# Mutating a minibinder against a STAS/SEC14 domain protein

The surface this minibinder covered was a mostly helical patch on a STAS/SEC14 domain-containing protein from Polyangium. It mixed hydrophobic side chains with several positively charged arginines.

Target sequence: MQTRTTYGVSEMIIEPPDTVVIKPRGDFDGAIAAAMMEALVTWARDRPFVLLRMDLTYVGAISPAARHALTSNGHRLPPRALAIHGGSFTVRVLSQMMDRASWLRGSRNRWVWHAPDEATARAWLDEKRKVLAAGVRPAER

Starting binder, 66 residues: KKKKKLKIKSDDKDFKDKLNLSLDELEDIIKRLKKQGDKYGDDIYKETLKTAKDFFKDLLDEEKKK

Predicted structure:
């Protein structure tokens, strides 16, 4: 059973048992980003791993406060695989930089992949589920 | 307690070194995405590069204040 929650025009969709789909849409401000992050952290608490698919197809501007919220909270999440897809050229560049900033800020128990499309992202997450279910975890460096 | 150049120099140097590696990765990211995004034109490319540089500057400034 899927659970869909809206935050302004943005969405989070829980796909049981282990997956959350994150769809920022439009101007993505810090208050919305923080609320979605708190919901994600609460949902992920005590899970041995999670899978995340971030769909940036319809996001517009990502405010500095939203960028800070997204890059400063990864330490609060369990081991995970994150697939990112969609978005304009500018958004895709920014998302890869935010991934690096997140890593520099200590968010290292994850694999991140910038996928060419949704179907490829889903296939990659299915493969990472097998690895995570076998007990293999991202290296922390 | 040392909250001066020495602390900033030690921790900040490690972060700056990793940030410099990130700037090299940014160039690679832009090259890969440019192959996909050449259809967007020079104005979008220049705006994207400026946005990326501004983000890196903000990130560095945030780390200096620690």
């Amino acid at each position: 059973m899927q659970t869909r929650t809206t935050y302004g025009v943005s969405e989070m969709i829980i796909e049981p048992p282990d997956t959350v789909v994150i769809k920022p849409r439009g101007d993505f401000d810090g208050a919305i980003a923080a609320a979605m992050m708190e919901a994600l952290v609460t949902w992920a608490r005590d899970r041995p791993f999670v899978l995340l698919r971030m769909d940036l197809t319809y996001v517009g501007a990502i405010s500095p406060a939203a960028r800070h919220a997204l890059t400063s909270n990864g330490h609060r999440l369990p081991p995970r695989a994150l697939a990112i897809h969609g978005g304009s050229f500018t958004v895709r560049v920014l998302s890869q930089m935010m991934d690096r900033a997140s890593w520099l800020r200590g968010s290292r128990n994850r694999w991140v992949w910038h996928a060419p499309d949704e179907a490829t992202a889903r296939a990659w997450l299915d493969e990472k589920r097998k690895v995570l279910a076998a007990g293999v975890r991202p290296a922390e460096r | 307690k040392k909250k001066k150049k020495l602390k900033i120099k030690s921790d900040d140097k490690d972060f700056k070194d990793k940030l410099n590696l990130s700037l090299d990765e940014l160039e690679d990211i832009i090259k890969r995405l440019k192959k996909q995004g050449d259809k967007y034109g020079d104005d979008i490319y220049k705006e994207t590069l400026k946005t990326a540089k501004d983000f890196f500057k903000d990130l560095l400034d945030e780390e200096k204040k620690k």

Two binder helices met this patch. On helix 1, E25 formed a salt bridge with target R100, while helix 2 ran from target F89 past M97 to R105. All structures and binding effects here were computed, and none is an experimental result. A script chose the mutations, applying them to the best design so far, called the parent sequence.

## Design 1: L26A and F55V

Relative to the parent sequence, L26A with F55V was predicted to bind worse. Binder L26, on helix 1, had only grazed target V93 and M97, whereas F55, on helix 2, had nestled among target R67, L94, M97, M98 and A101. The mutant could not be placed reliably. Losing the aromatic ring was a plausible cause, but the two mutations were not separated, and both were dropped.

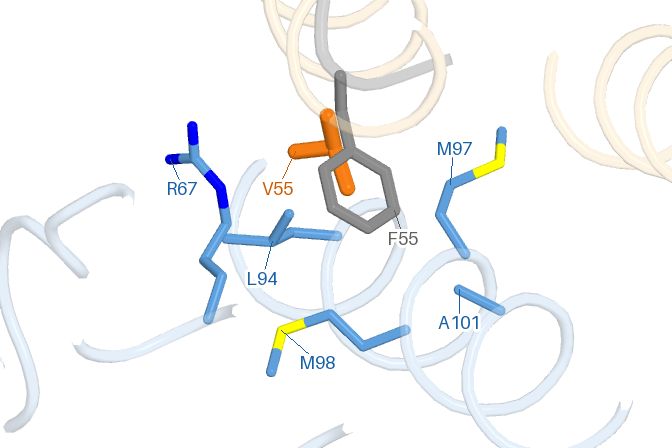
F55V, with the old side chain in gray, the new one in orange, and target R67, L94, M97, M98 and A101 in blue. In every panel, a dashed line is a polar contact in that particular model; the description keeps to bonds found in a majority of the models.

## Design 2: I29S

The I29S change seemed to hurt predicted binding and was discarded. Binder I29 had rested against target Q96 from helix 1, and with serine there, no dependable complex emerged. A small polar side chain may have removed useful packing or weakened the helix.

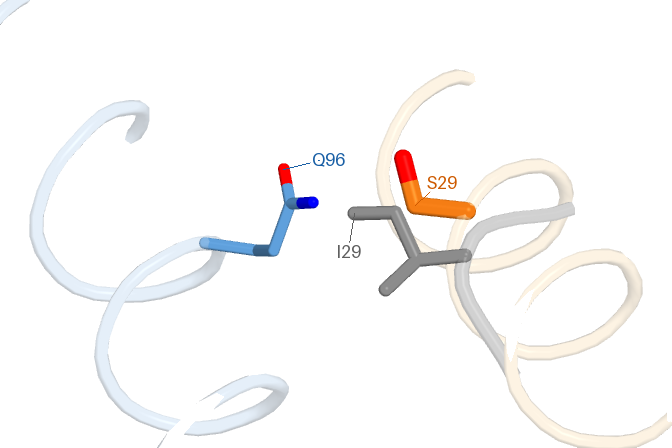
I29S beside target Q96.

## Design 3: S22I and F56Y

Computed scoring placed S22I with F56Y above the parent sequence. On helix 1, S22 had scarcely reached target R100, but isoleucine lay against M97, R100, A101 and L104. On helix 2, F56 had touched target M97, while tyrosine found no lasting partner. The added hydrophobic contact at position 22 offered the likelier explanation, though neither mutation was tested alone. Both were carried forward.

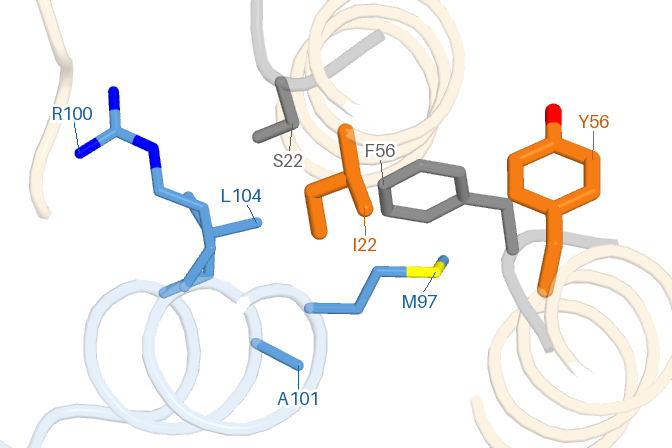
S22I and F56Y with target M97, R100, A101 and L104.

## Design 4: F55I

Compared with the parent sequence, F55I was predicted to bind far worse. The binder's phenylalanine had filled the space among target R67, L94, M97, M98 and A101, and isoleucine left the binding arrangement uncertain. Like valine, isoleucine is hydrophobic but branches near the backbone, so it probably could not match the ring's reach and flat face. F55 stayed.

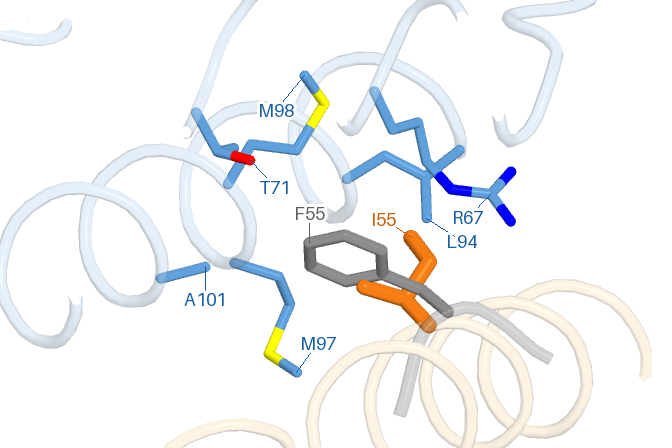
F55I among target R67, T71, L94, M97, M98 and A101.

## Design 5: D58E

The D58E change appeared to help in the predictions. Binder D58, on helix 2, had formed a salt bridge with target R67. Glutamate preserved it and also leaned against target P64 and R67, suggesting that one more methylene let the same charge sit more snugly. E58 joined the parent sequence.

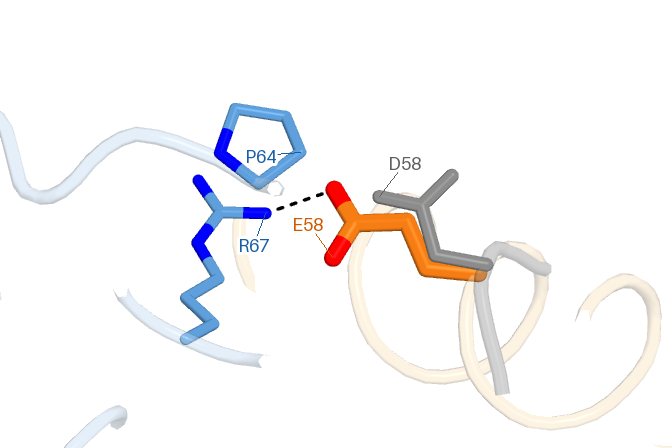
D58E next to target P64 and R67.

## Design 6: E63L

Scoring of E63L put its predicted binding above that of the parent sequence, and it was kept. Binder E63, on helix 2, had paired with target R105 at the start but by now had no consistent partner. Leucine only brushed target L104, which hardly explained the gain.

Contacts also changed along helix 1. Binder I22 traded target M97 for W103, I29 traded target V93 for M97, L26 gained target M97, and K18 left target L104. The benefit may therefore have been indirect.

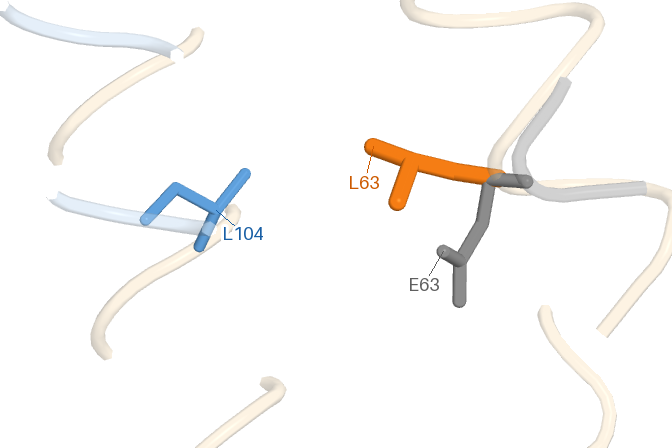
E63L near target L104.

## Design 7: K18E

Relative to the parent sequence, K18E was expected to bind far worse. Binder K18, on helix 1, had lain against target W103 and R108, despite sharing the arginine's positive charge. Glutamate touched target L104 instead of pairing with R108, and the binder shifted. Its L33 and Y40 gained contacts, but I22 lost target W103 and I29 lost target M97. Lysine was retained, its long chain apparently worth any repulsion.

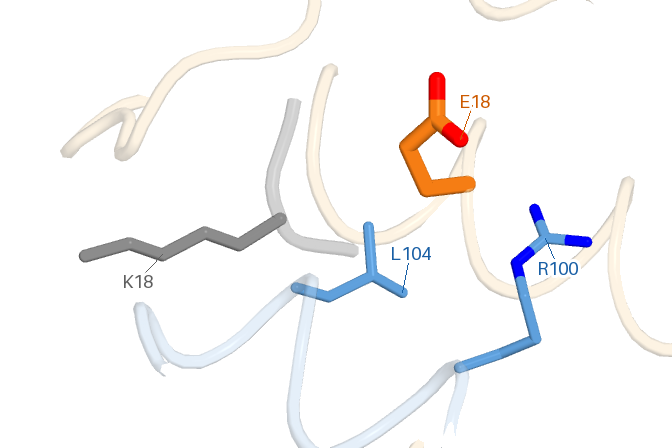
K18E with target R100 and L104, the old binder superimposed on the new pose.

## Design 8: F15L

The F15L change seemed to hurt modelled binding badly and was rejected. Binder F15, on helix 1, had covered target L104, while leucine made no persistent contact. Binder L19 also lost L104, although L33 picked up target V93. The larger ring may have both reached the target and held its neighbor in place.

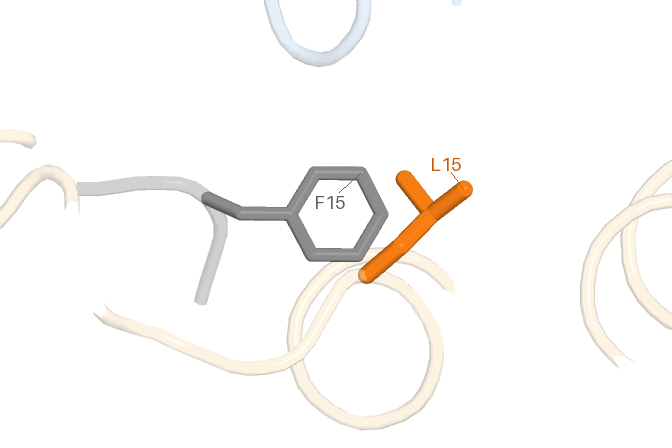
F15L, with the old binder overlaid on the new pose.

## Design 9: F15L and E62D

Computed scoring put F15L with E62D far below the parent sequence. Binder position 15 again lost target L104. On helix 2, the shorter D62 kept the salt bridge to target R105 but lacked the hydrogen bond that E62 had made to target H68. Binder Y45 left target F89, while K18 and I29 on the binder gained contacts. Since F15L had already done great harm alone, the cost of E62D remained unclear. Neither was kept.

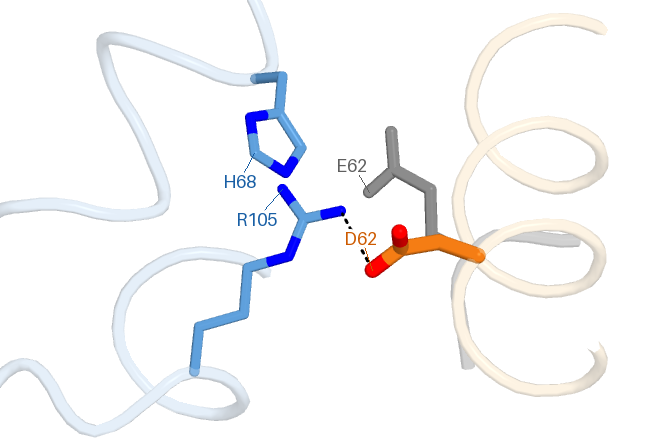
E62D with target H68 and R105.

## Design 10: K18E and I44E

Against the parent sequence, K18E with I44E was predicted to bind far worse. Binder position 18 exchanged target W103 and R108 for a salt bridge with R100 and contact with L104. On helix 2, E44 touched target F89 as I44 had, but brought a charge to a hydrophobic ring. Binder I29 moved from target M97 to Q96, among other changes, and I22 again lost target W103. K18E could have accounted for the drop by itself, so I44E could not be judged. Both were set aside.

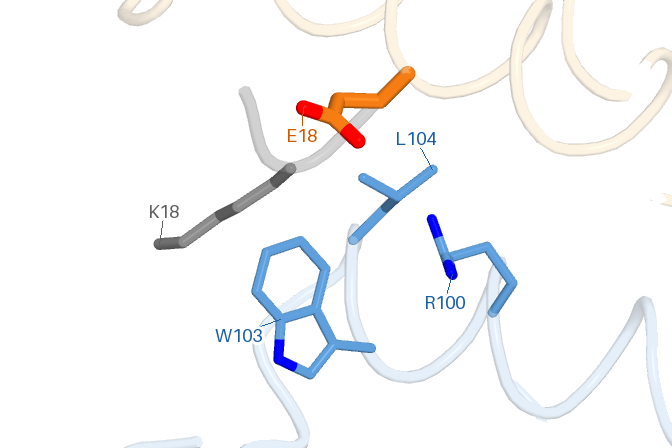
K18E with target R100, W103 and L104, the old binder aligned to the new pose.

## Design 11: L59V

The L59V change appeared to do severe damage to predicted binding. Binder L59, one turn along helix 2 from F55, had sat against target A101, and the valine design yielded no trustworthy placement. Alanine projects very little, so its partner probably needed leucine's length. Valine is also less comfortable in a helix. L59 remained.

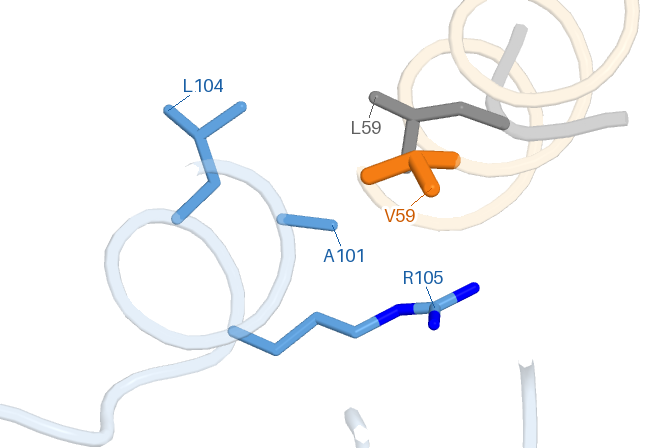
L59V with target A101, L104 and R105.

## Design 12: E58D

Scoring of the modelled E58D complex placed it far below the parent sequence. This reversal of design 5 kept the salt bridge with target R67 but gave up the packing against P64 and R67. Binder K18 and I22 also lost target W103, and L19 lost target L104, despite some new contacts elsewhere. Charge alone seemed insufficient at position 58, and the reversal was dropped.

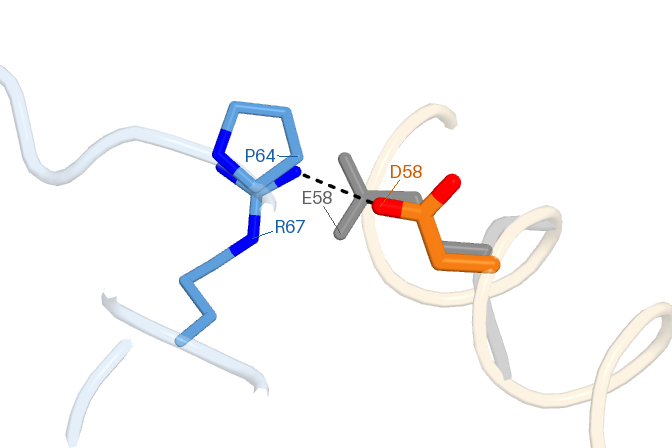
E58D beside target P64 and R67.

## Design 13: I22V and E58Q

Relative to the parent sequence, I22V with E58Q was predicted to bind better. Binder V22 held on to target R100 and W103 but no longer reached L104. Nearby, binder L21 settled against target W103, and E25 against target R100.

Binder Q58 kept glutamate's packing and replaced its salt bridge with hydrogen bonds to target R67 and the backbone of P64. Glutamine has the same reach, but its amide can donate hydrogen bonds as well as accept them. That may have suited this site, although the gain could not be assigned to either mutation. Both entered the parent sequence.

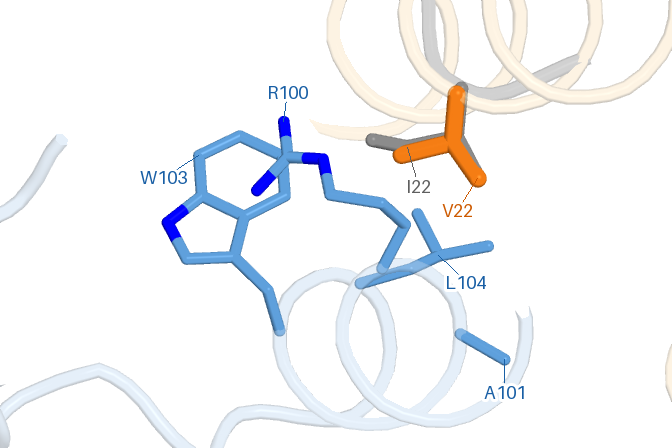
I22V with target R100, A101, W103 and L104.

## Design 14: L21H

The L21H change seemed to do next to nothing to predicted binding. Binder L21, on helix 1, had contacted target W103, while histidine only skimmed target R100. That leucine contact was apparently dispensable, perhaps because binder K18 and V22 also covered the tryptophan. The parent sequence was unchanged.

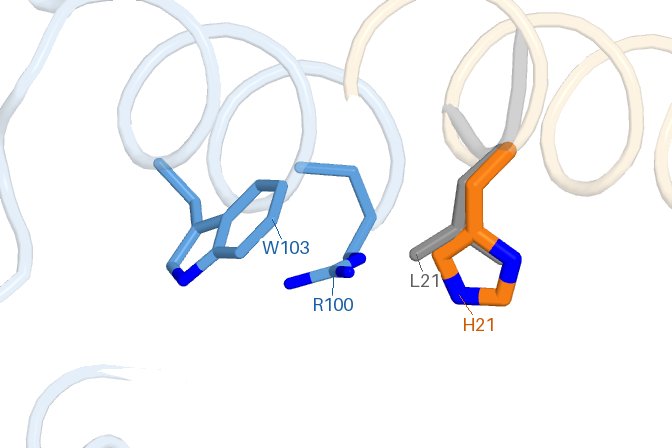
L21H near target R100 and W103.

## Design 15: K18W

Computed scoring left K18W far below the parent sequence. The binder's lysine had reached target W103 and R108, whereas tryptophan lay on R100, A101 and L104. The binder moved, separating its L19, L21 and V22 from target L104, W103 and R100, respectively. The bulky ring seemed to win contacts at its neighbors' expense, and K18 stayed.

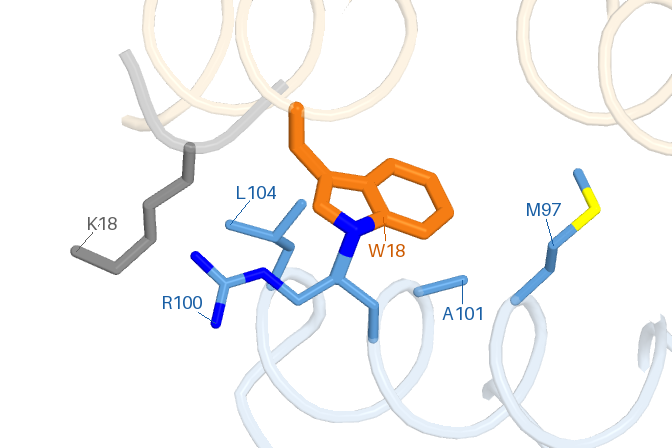
K18W with target M97, R100, A101 and L104, the old binder superimposed on the new pose.

## Design 16: L26M

Compared with the parent sequence, L26M was expected to bind about the same. Methionine kept leucine's contact with target M97 and extended to A101, but binder E25 lost its packing against target R100, and I30 lost target M97. These gains and losses may have cancelled out, and the mutation was not adopted.

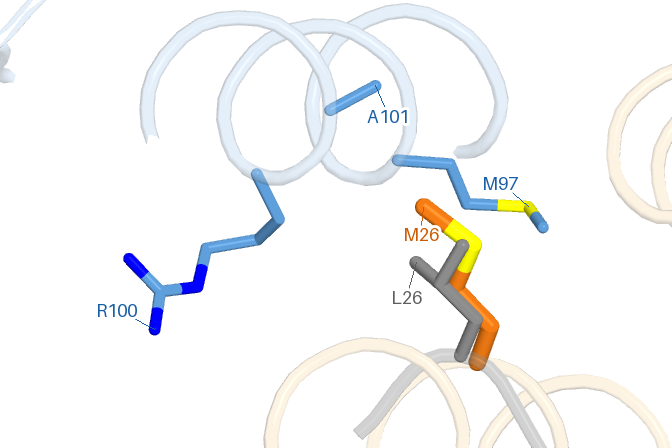
L26M with target M97, R100 and A101.

## The best design: S22V, F56Y, D58Q and E63L

Design 13 was the best overall. It was predicted to bind far better than the starting binder, and its interface was modelled with confidence.

Final sequence: KKKKKLKIKSDDKDFKDKLNLVLDELEDIIKRLKKQGDKYGDDIYKETLKTAKDFYKQLLDELKKK

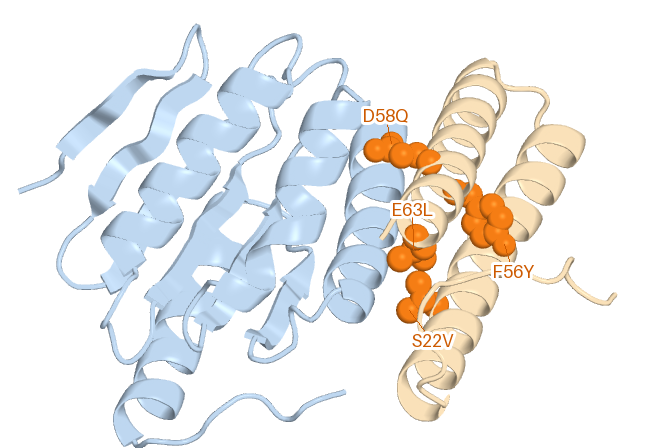
The whole final complex, with the target in pale blue, the binder in pale orange, and side chains that differ from the start as orange spheres.

## What this target wants from a binder

On binder helix 2, the predictions favored hydrophobic side chains with enough reach: phenylalanine at 55 for the patch around target L94, M97 and M98, and leucine at 59 over target A101. Beside them, position 58 did best with a long polar side chain, glutamate or glutamine, that met both target P64 and R67. Binder E62 linked target H68 and R105, while I44, Y45 and T48 covered target F89.

On helix 1, the favored designs placed an aromatic ring at 15 against target L104, lysine at 18 along target W103 and R108, and isoleucine or valine at 22, though changes at 22 were only tested alongside others. Binder E25 paired with target R100, and the hydrophobic L26, I29 and I30 gathered around target M97. There was some freedom at binder positions 21 and 26, which tolerated histidine and methionine, respectively.

The predictions argued against shrinking binder F15, F55 or L59, putting serine at 29, or returning to aspartate at 58. They also disfavored an acidic or bulky aromatic replacement for binder K18, even though that lysine sat beside a target arginine.